# Side-chain swaps in a nanobody against a DUF1292 domain-containing protein

Target, a DUF1292 domain-containing protein: MQITTASLIVNPCDDEYDDMALLCCHSEDGELFSLTRFPDENEVEITIRDDKTHTVSSLKVTFSAERLLVEIDPADGNELDGHKVFEIHHSTSADELRDVEETLQIILENVGTYVSEIA

Starting nanobody, numbered sequentially along the chain: QVQLQESGGGLVQAGGSLRLSCAASGNTSSIFVTGWYRQAPGKEREFVASIFLEVSTNYADSVKGRFTISRDNAKNTVYLQMNSLKPEDTAVYYCAVTQLLGWRRPRFFKYWGQGTQVTVSS

A model of the two together, with the target as the first chain:
Amino acid sequence: MQITTASLIVNPCDDEYDDMALLCCHSEDGELFSLTRFPDENEVEITIRDDKTHTVSSLKVTFSAERLLVEIDPADGNELDGHKVFEIHHSTSADELRDVEETLQIILENVGTYVSEIA
Amino acid sequence: QVQLQESGGGLVQAGGSLRLSCAASGNTSSIFVTGWYRQAPGKEREFVASIFLEVSTNYADSVKGRFTISRDNAKNTVYLQMNSLKPEDTAVYYCAVTQLLGWRRPRFFKYWGQGTQVTVSS
């Protein structure tokens, strides 16, 4: 699945939602992509197209200044329209990249693999 | 719960302008995206424009340069300024919001307005 967005929006701890960590963006076609994590759970919730939601217990996320790559177990892709890879091309400003990286580390804690390609 | 009320539709001549409004009420504290969509008779609903957390705006190619989405936070209202209107813009225009709400999955909820008719005559 290929997505283009102007910016990745993050919140490492949302007090209104039991300290949920959130990464989201809105595609150029007007559709949502998100990763959410509650600190006491061992799974990440993925949402696509505003209404396709599935939780995964394993994923790999690679992050660079221009790209976010999310890879899930093929078995989990059935609930996400058969997609096993989500490639998000983003133009997030350079001074926000650290915040994105820190939030991803919180989201993936004990569930996923984080690969940083930030120089 | 979010309730949406669209207004500002009507009949206009080609080349004219209209401004649509989408007023949100209810629990509006966690709205992430407000978007405009349109549906012409016999066609599928299509994306027109969106504003994401006031950070970014997106436009369909067919309206770029002619339409502008904006937000007035004091009024919880999102506007669609439509300039240089063409007969092809004739449709029912719908406002939609995506909100983060809930204690359990799913976390994102989409709400739709009832729509407002825009008719562009030649």
């Amino acid at each position: 699945m290929q997505i283009t967005t102007a910016s990745l929006i993050v919140n490492p701890c949302d007090d209104e939602y039991d300290d949920m960590a959130l990464l989201c963006c809105h595609s150029e076609d007007g559709e949502l992509f998100s990763l959410t994590r509650f600190p006491d759970e061992n799974e990440v919730e993925i949402t696509i197209r505003d209404d396709k939601t599935h939780t995964v217990s394993s994923l790999k996320v690679t992050f660079s200044a221009e790209r976010l790559l999310v890879e899930i177990d093929p078995a989990d892709g059935n609930e996400l329209d058969g997609h096993k890879v989500f490639e998000i091309h983003h133009s997030t400003s350079a001074d926000e990249l650290r915040d994105v990286e820190e939030t991803l580390q919180i989201i993936l804690e004990n569930v996923g693999t984080y690969v940083s390609e930030i120089a | 719960q979010v309730q949406l009320q669209e207004s500002g539709g009507g009949l206009v001549q080609a080349g004219g302008s209209l401004r649509l409004s989408c007023a949100a009420s209810g629990n509006t504290s966690s709205i992430f995206v407000t978007g405009w969509y349109r549906q012409a008779p016999g066609k599928e609903r299509e994306f027109v424009a969106s504003i994401f957390l006031e950070v970014s705006t997106n436009y369909a190619d067919s309206v770029k340069g002619r339409f502008t989405i904006s937000r007035d936070n004091a009024k919880n209202t999102v506007y669609l300024q439509m300039n240089s209107l063409k007969p092809e813009d004739t449709a029912v225009y719908y406002c939609a919001v995506t909100q983060l709400l809930g204690w359990r999955r799913p976390r994102f909820f989409k709400y739709w307005g009832q729509g407002t008719q825009v008719t562009v005559s030649s």

All structures and binding effects described here are computed predictions, not measurements.

## S30L + F52Y + P106I + F108L

What S30L + F52Y + P106I + F108L produces is weaker predicted binding than the starting nanobody, which remains the parent sequence. In the parent, binder S30 hydrogen-bonds to target Y17, F52 lies against target I9, C24, C25 and H26, and F108 covers target L32, S34 and T47. The design cannot be placed reliably on the target, so which contact suffers is unknown.

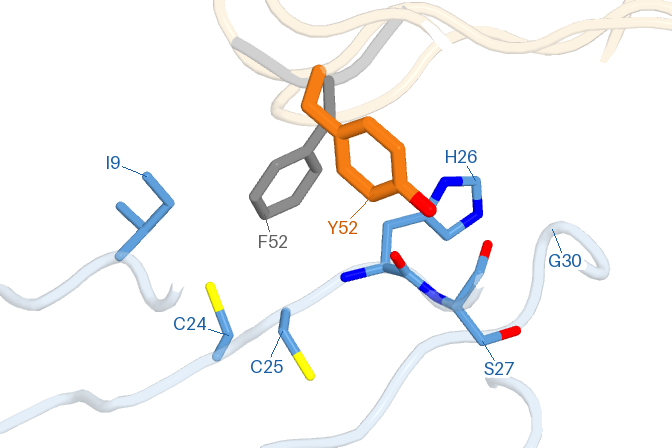
F52Y overlaid on the parent pose near target I9 and C24 to H26, with the old side chain gray, the new one orange and target residues blue. Dashes in these pictures mark polar contacts in a single prediction; the description keeps to bonds found in a majority of the models.

## F52L + T98F + L100M + R105N

Once F52L + T98F + L100M + R105N is introduced, the modelled interaction weakens. The swaps remove the CDR2 ring beside target C24 to H26 and the CDR3 charge that pairs with target E41 and E43. Either loss could matter, but no dependable pose emerges to separate them.

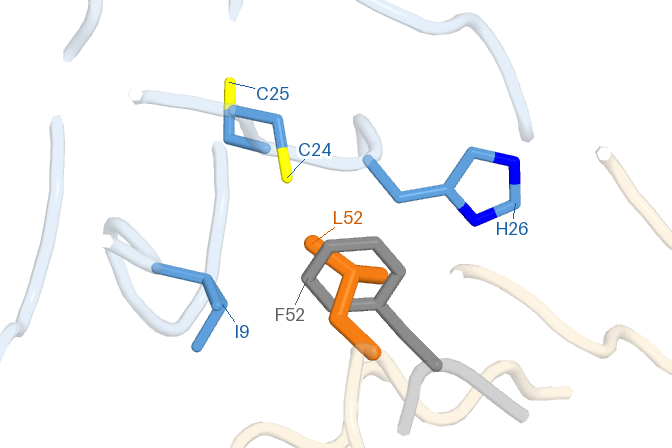
F52L beside target I9, C24, C25 and H26.

## S30G + S50L + L53I + S56T

The S30G + S50L + L53I + S56T mutant is expected to bind less avidly than the parent sequence. Binder S30 and S50 give up the hydroxyls that hydrogen-bond to target Y17 and H26, respectively. This is a plausible cost, although the new binding geometry is uncertain.

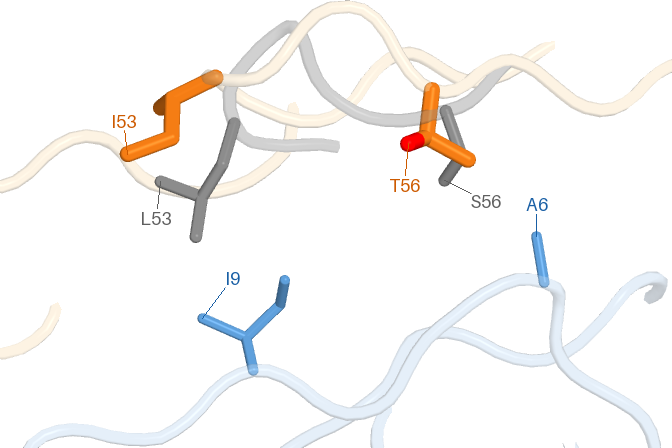
L53I and S56T overlaid on the parent pose near target A6 and I9.

## S56T + T98I + G102P

S56T + T98I + G102P produces much tighter predicted binding. Three glancing contacts become real packing: T56 in CDR2 meets target I9, while in CDR3, I98 meets target L32 and D50, and P102 meets target Y17 and M20. Binder R107 gains a hydrogen bond to target T36, and the L100 backbone loses one to target Y17. Added nonpolar surface and a loop stiffened by proline may both contribute. This design becomes the parent sequence.

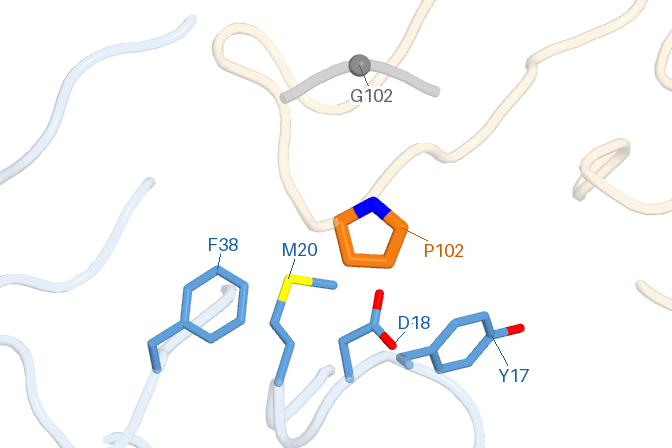
G102P near target Y17 and M20, with the old binder overlaid on the new pose.

## T56W + L100Y + R105Y + R107F

With T56W + L100Y + R105Y + R107F in place, the predicted interaction weakens sharply. Both parent arginines form salt bridges with target E41 and E45, which aromatic rings cannot replace. The bulkier residues at binder positions 56 and 100 may also crowd target I9 and Y17, though there is no trustworthy pose to confirm it.

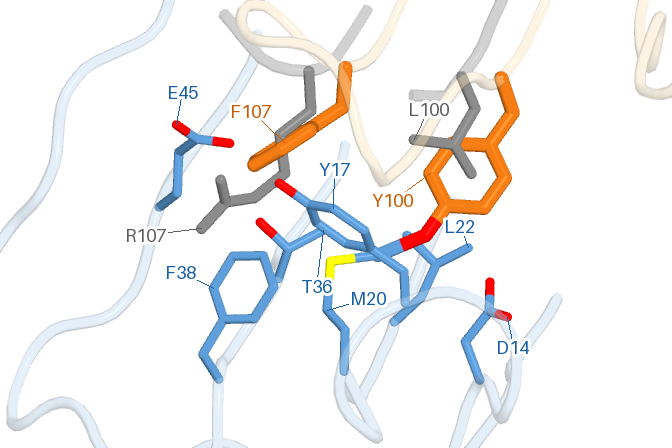
R107F and L100Y near target Y17, M20, F38 and E45.

## S50Y + F52H + R107F

The S50Y + F52H + R107F mutant is predicted to bind far less avidly than the parent sequence, and its placement is unresolved. Beside target H26, a small serine becomes a large ring and a nonpolar ring becomes polar, which may spoil a close fit. R107F also removes the group that bonds with target T36, E41 and E45.

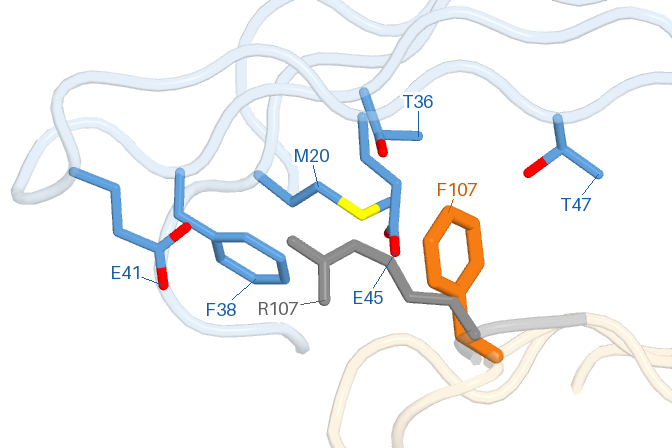
R107F among target T36, F38, E41 and E45.

## T56S + N58T + P102A

What T56S + N58T + P102A yields is weaker computed binding. Binder S56 only grazes target I9, T58 makes no lasting contact, and A102 keeps target Y17 but loses M20. Binder P106 gains packing on target M20, F38 and E45, apparently too little to compensate.

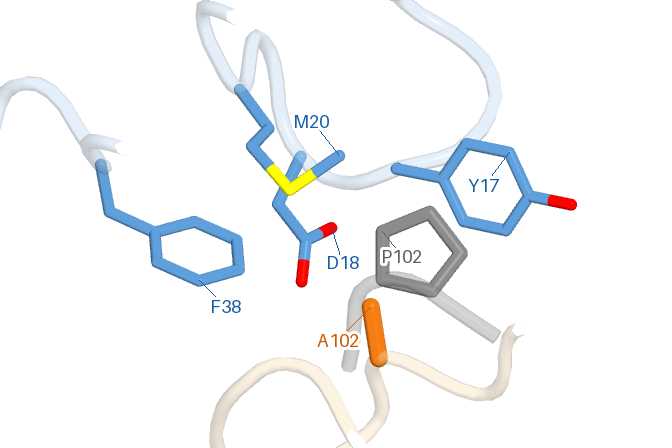
P102A beside target Y17 and M20.

## V33L + V55G + L101Q + F108Y

Once V33L + V55G + L101Q + F108Y is introduced, the modelled interaction strengthens greatly. The longer L33 in CDR1 rests against target H26, which valine scarcely reaches. Y108 in CDR3 keeps its ring on target L32, S34 and T47 and adds a hydrogen bond to S34, suiting this partly polar strand surface. Binder positions 55 and 101 have no stable contact before or after, so the other two swaps are likelier contributors, though none is isolated. All four carry forward into the parent sequence.

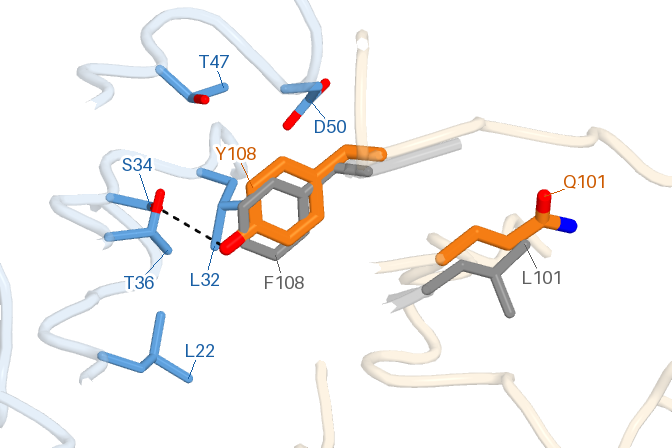
F108Y and L101Q, shown with target L32, S34 and T47.

## S50D + T56S + L100I + R107V

The S50D + T56S + L100I + R107V mutant is expected to bind less avidly than the parent sequence. Binder D50 preserves the hydrogen bond to target H26, but S56 slips from target I9 and I100 loses target M20. V107 trades the salt bridge with target E45 for a backbone hydrogen bond and wider packing. The scattered losses seem to outweigh the gains.

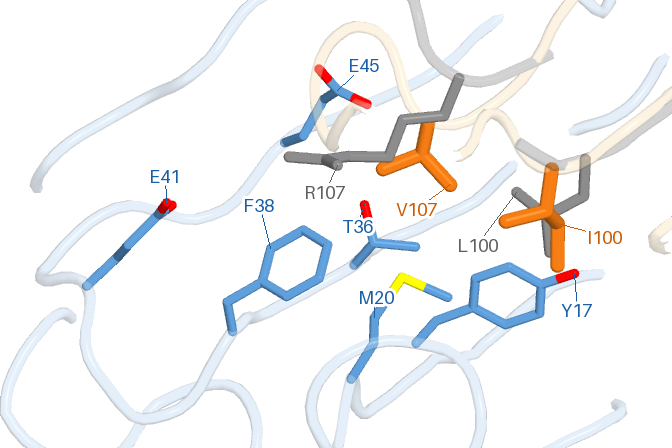
R107V and L100I near target Y17, M20, F38 and E45.

## F32L + E54N + R104D + R105G

F32L + E54N + R104D + R105G produces tighter predicted binding. Binder position 32 keeps target C24 and exchanges target L22 for target L32, while N54 stays against target I9. New hydrogen bonds join binder S30 to target Y17 and binder N58 to the backbone of target A6. Neither D104 nor G105 holds a contact, so the former R105 salt bridges with target E41 and E45 appear dispensable. This design becomes the parent sequence.

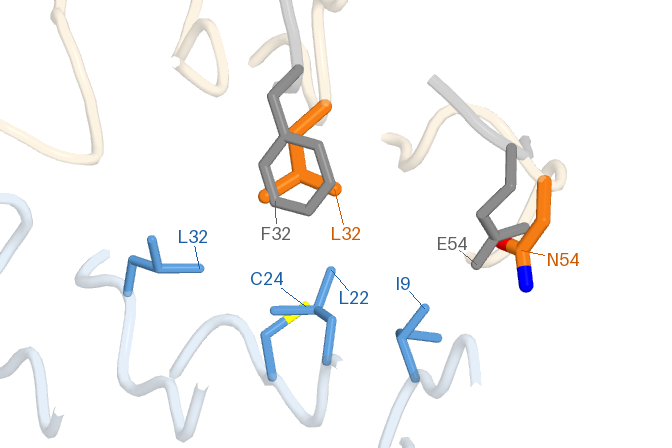
F32L and E54N near target I9, L22, C24 and L32.

## L32I + I98V + P102R + R107Y

With L32I + I98V + P102R + R107Y in place, the predicted interaction weakens greatly and the pose shifts. Binder I32 leaves target C24 and L32 for L22, and the shorter V98 loses target D50. R102 abandons target Y17 and forms salt bridges with target D40 and E41, while Y107 loses the one with target E45. The new charge pairs apparently do not repay the disturbed packing, which extends to framework Y37 and F47.

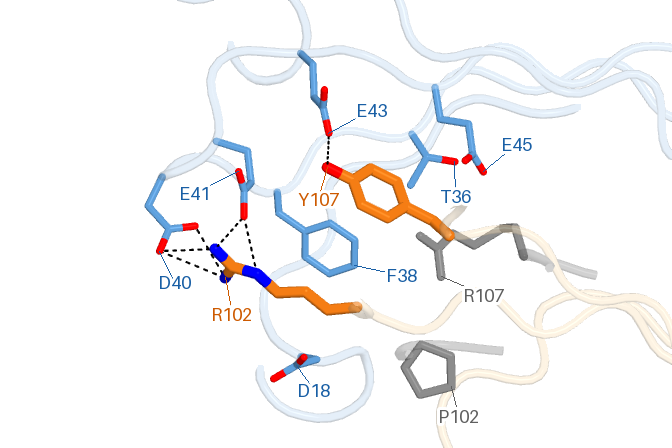
R107Y and P102R near target F38, D40, E41 and E45.

## S30N + R107E + F109T

The S30N + R107E + F109T mutant is predicted to bind less avidly than the parent sequence. Binder N30 still hydrogen-bonds to target Y17, and position 109 stays off the interface. E107 loses contact with target F38 and E45, as might be expected of an acid facing an acidic patch. Binder L100 also loses its packing on target M20.

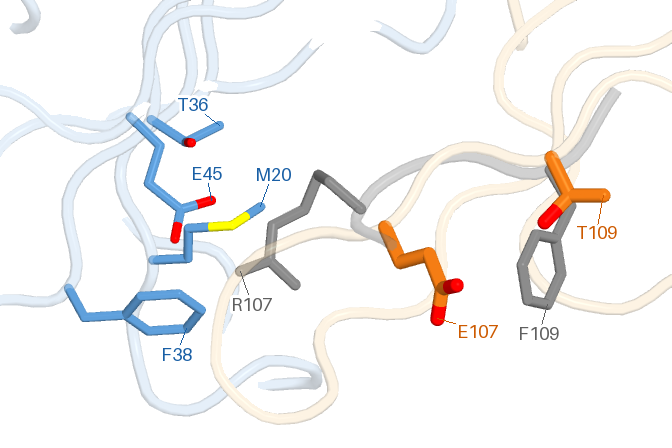
R107E and F109T, shown with target F38 and E45.

## T56S + N58T + P102A + R107E

What T56S + N58T + P102A + R107E produces is essentially unaltered predicted binding. E107 again disengages, S56 loosens from target I9, and T58 gives up the hydrogen bond to target A6 while meeting target E28. However, A102 reaches both target Y17 and M20, and binder W103 settles against target E16 and Y17. These gains may offset the losses, and R107 is evidently not essential in every context. The parent sequence is retained.

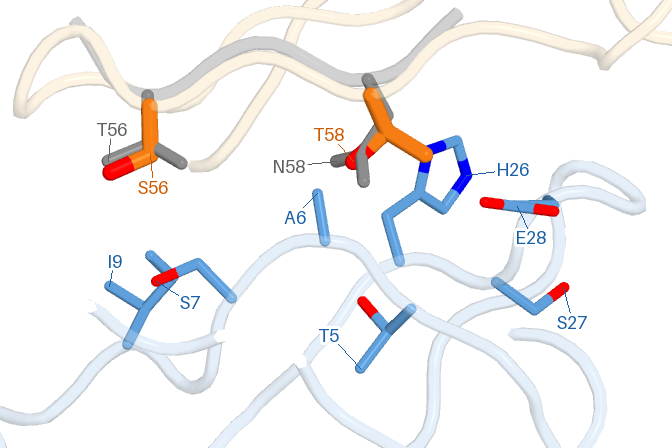
N58T and T56S near target A6, I9, H26 and E28.

## N58L + R107L + Y108H + K110H

Once N58L + R107L + Y108H + K110H is introduced, the modelled interaction weakens sharply. The CDR3 contacts rearrange: L107 moves to target C24, H108 leaves target L32, S34 and T47 for D50, and H110 loses the lysine's salt bridge with target D50. L58 also forfeits the hydrogen bond to target A6. Losing several polar anchors together probably displaces the loop.

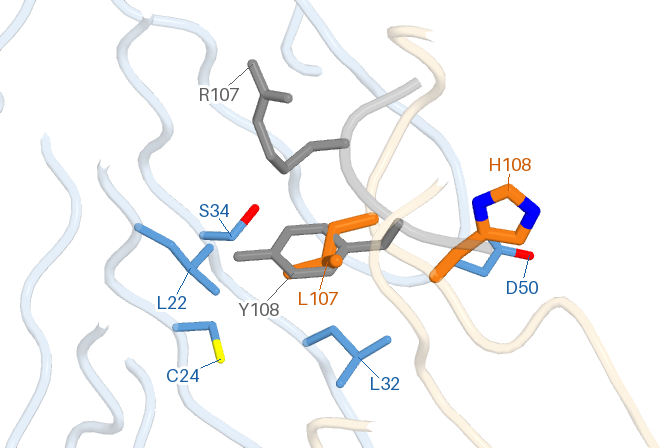
R107L and Y108H near target C24, L32, S34 and D50, with the old binder overlaid on the new pose.

## F52Y + N58S + P102S + Y108R

The F52Y + N58S + P102S + Y108R mutant is expected to bind far less avidly than the parent sequence. It puts more polar side chains at three packing sites, facing target C24, Y17 and L32, and shortens the residue that bonds to target A6. Poorer packing is a reasonable inference, but the model settles on no convincing complex.

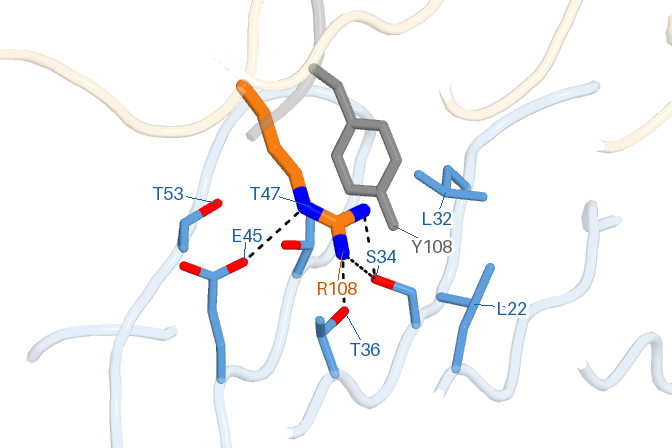
Y108R near target L32, S34 and T47.

## S50L + F52Y + N54Q + P102L

S50L + F52Y + N54Q + P102L produces much weaker predicted binding, with no reliable pose. Binder positions 50 and 52 both contact target H26 in the parent, so enlarging them while removing the serine's hydrogen bond may overfill this site. P102L also removes the rigid ring beside target Y17.

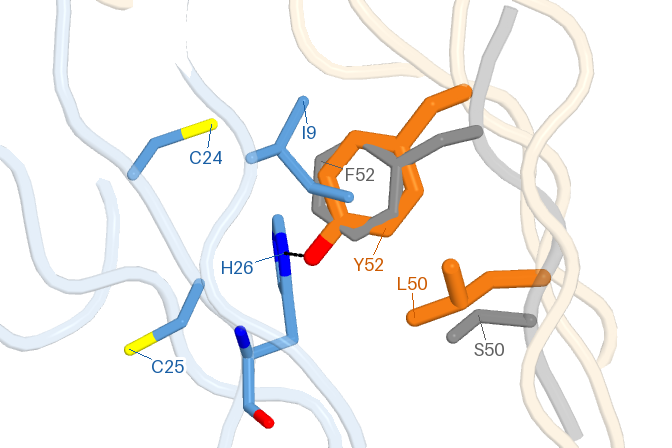
F52Y and S50L beside target I9, C24, C25 and H26.

## L32W + S50R + F52M + N54K

With L32W + S50R + F52M + N54K in place, the computed interaction weakens greatly. All four parent residues meet the patch around target I9 and C24 to H26. A bulky indole, two long cations and the loss of the phenyl ring probably fit it poorly, although the new contacts cannot be determined.

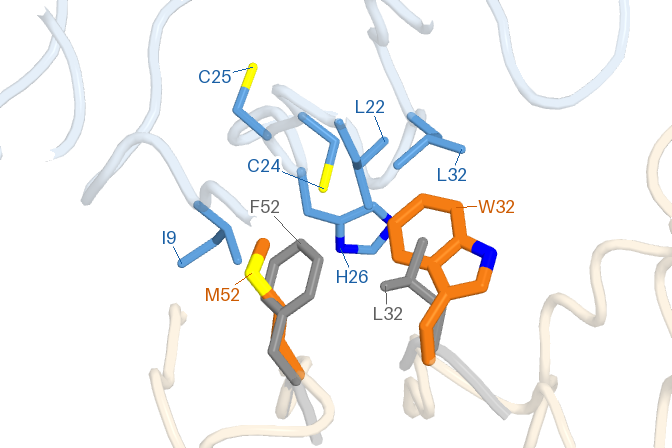
L32W and F52M overlaid on the parent pose near target I9, C24, H26 and L32.

## Resulting sequence and target preferences

The best design carries F32L + V33L + E54N + V55G + S56T + T98I + L101Q + G102P + R104D + R105G + F108Y. Its interface is modelled with confidence, and it is predicted to bind far better than the starting nanobody.

Best design: QVQLQESGGGLVQAGGSLRLSCAASGNTSSILLTGWYRQAPGKEREFVASIFLNGTTNYADSVKGRFTISRDNAKNTVYLQMNSLKPEDTAVYYCAVIQLQPWDGPRYFKYWGQGTQVTVSS

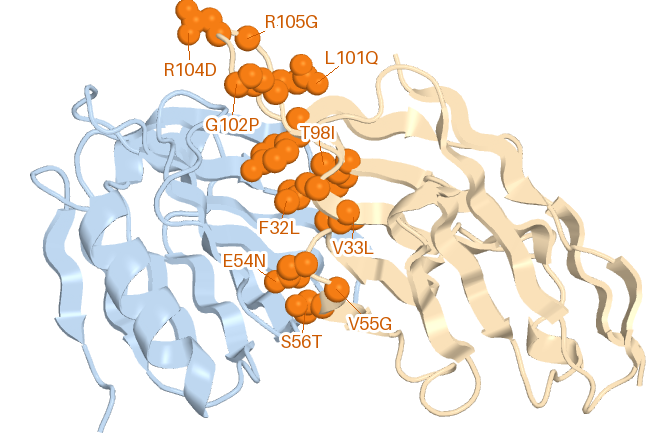
The whole complex, with the target pale blue, the binder pale orange and side chains that differ from the start as orange spheres.

Around target I9 and C24 to H26, the predictions favor phenylalanine at binder position 52, a small hydrogen-bonding serine at 50 and leucines at 32 and 33, supported by T56, N58 and framework Y37 and F47. Every design that replaces F52, or puts a bulky residue at 50, lacks a reliable pose.

In CDR3, they favor isoleucine at 98 against target L32, tyrosine at 108 to pack and hydrogen-bond at target S34, and nonpolar L100 and P102 at the target loop bearing Y17 and M20. Binder K110 and R107 pair with target D50 and E45, respectively, although the loss of R107 can be tolerated and R105 is not needed.

Because every swap comes in a group, these preferences are inferences. Overall, the predictions favor modest additions that turn glancing contacts into packing, and disfavor bulk at position 50, loss of the six-membered ring at 108, and new salt bridges gained at the expense of existing packing.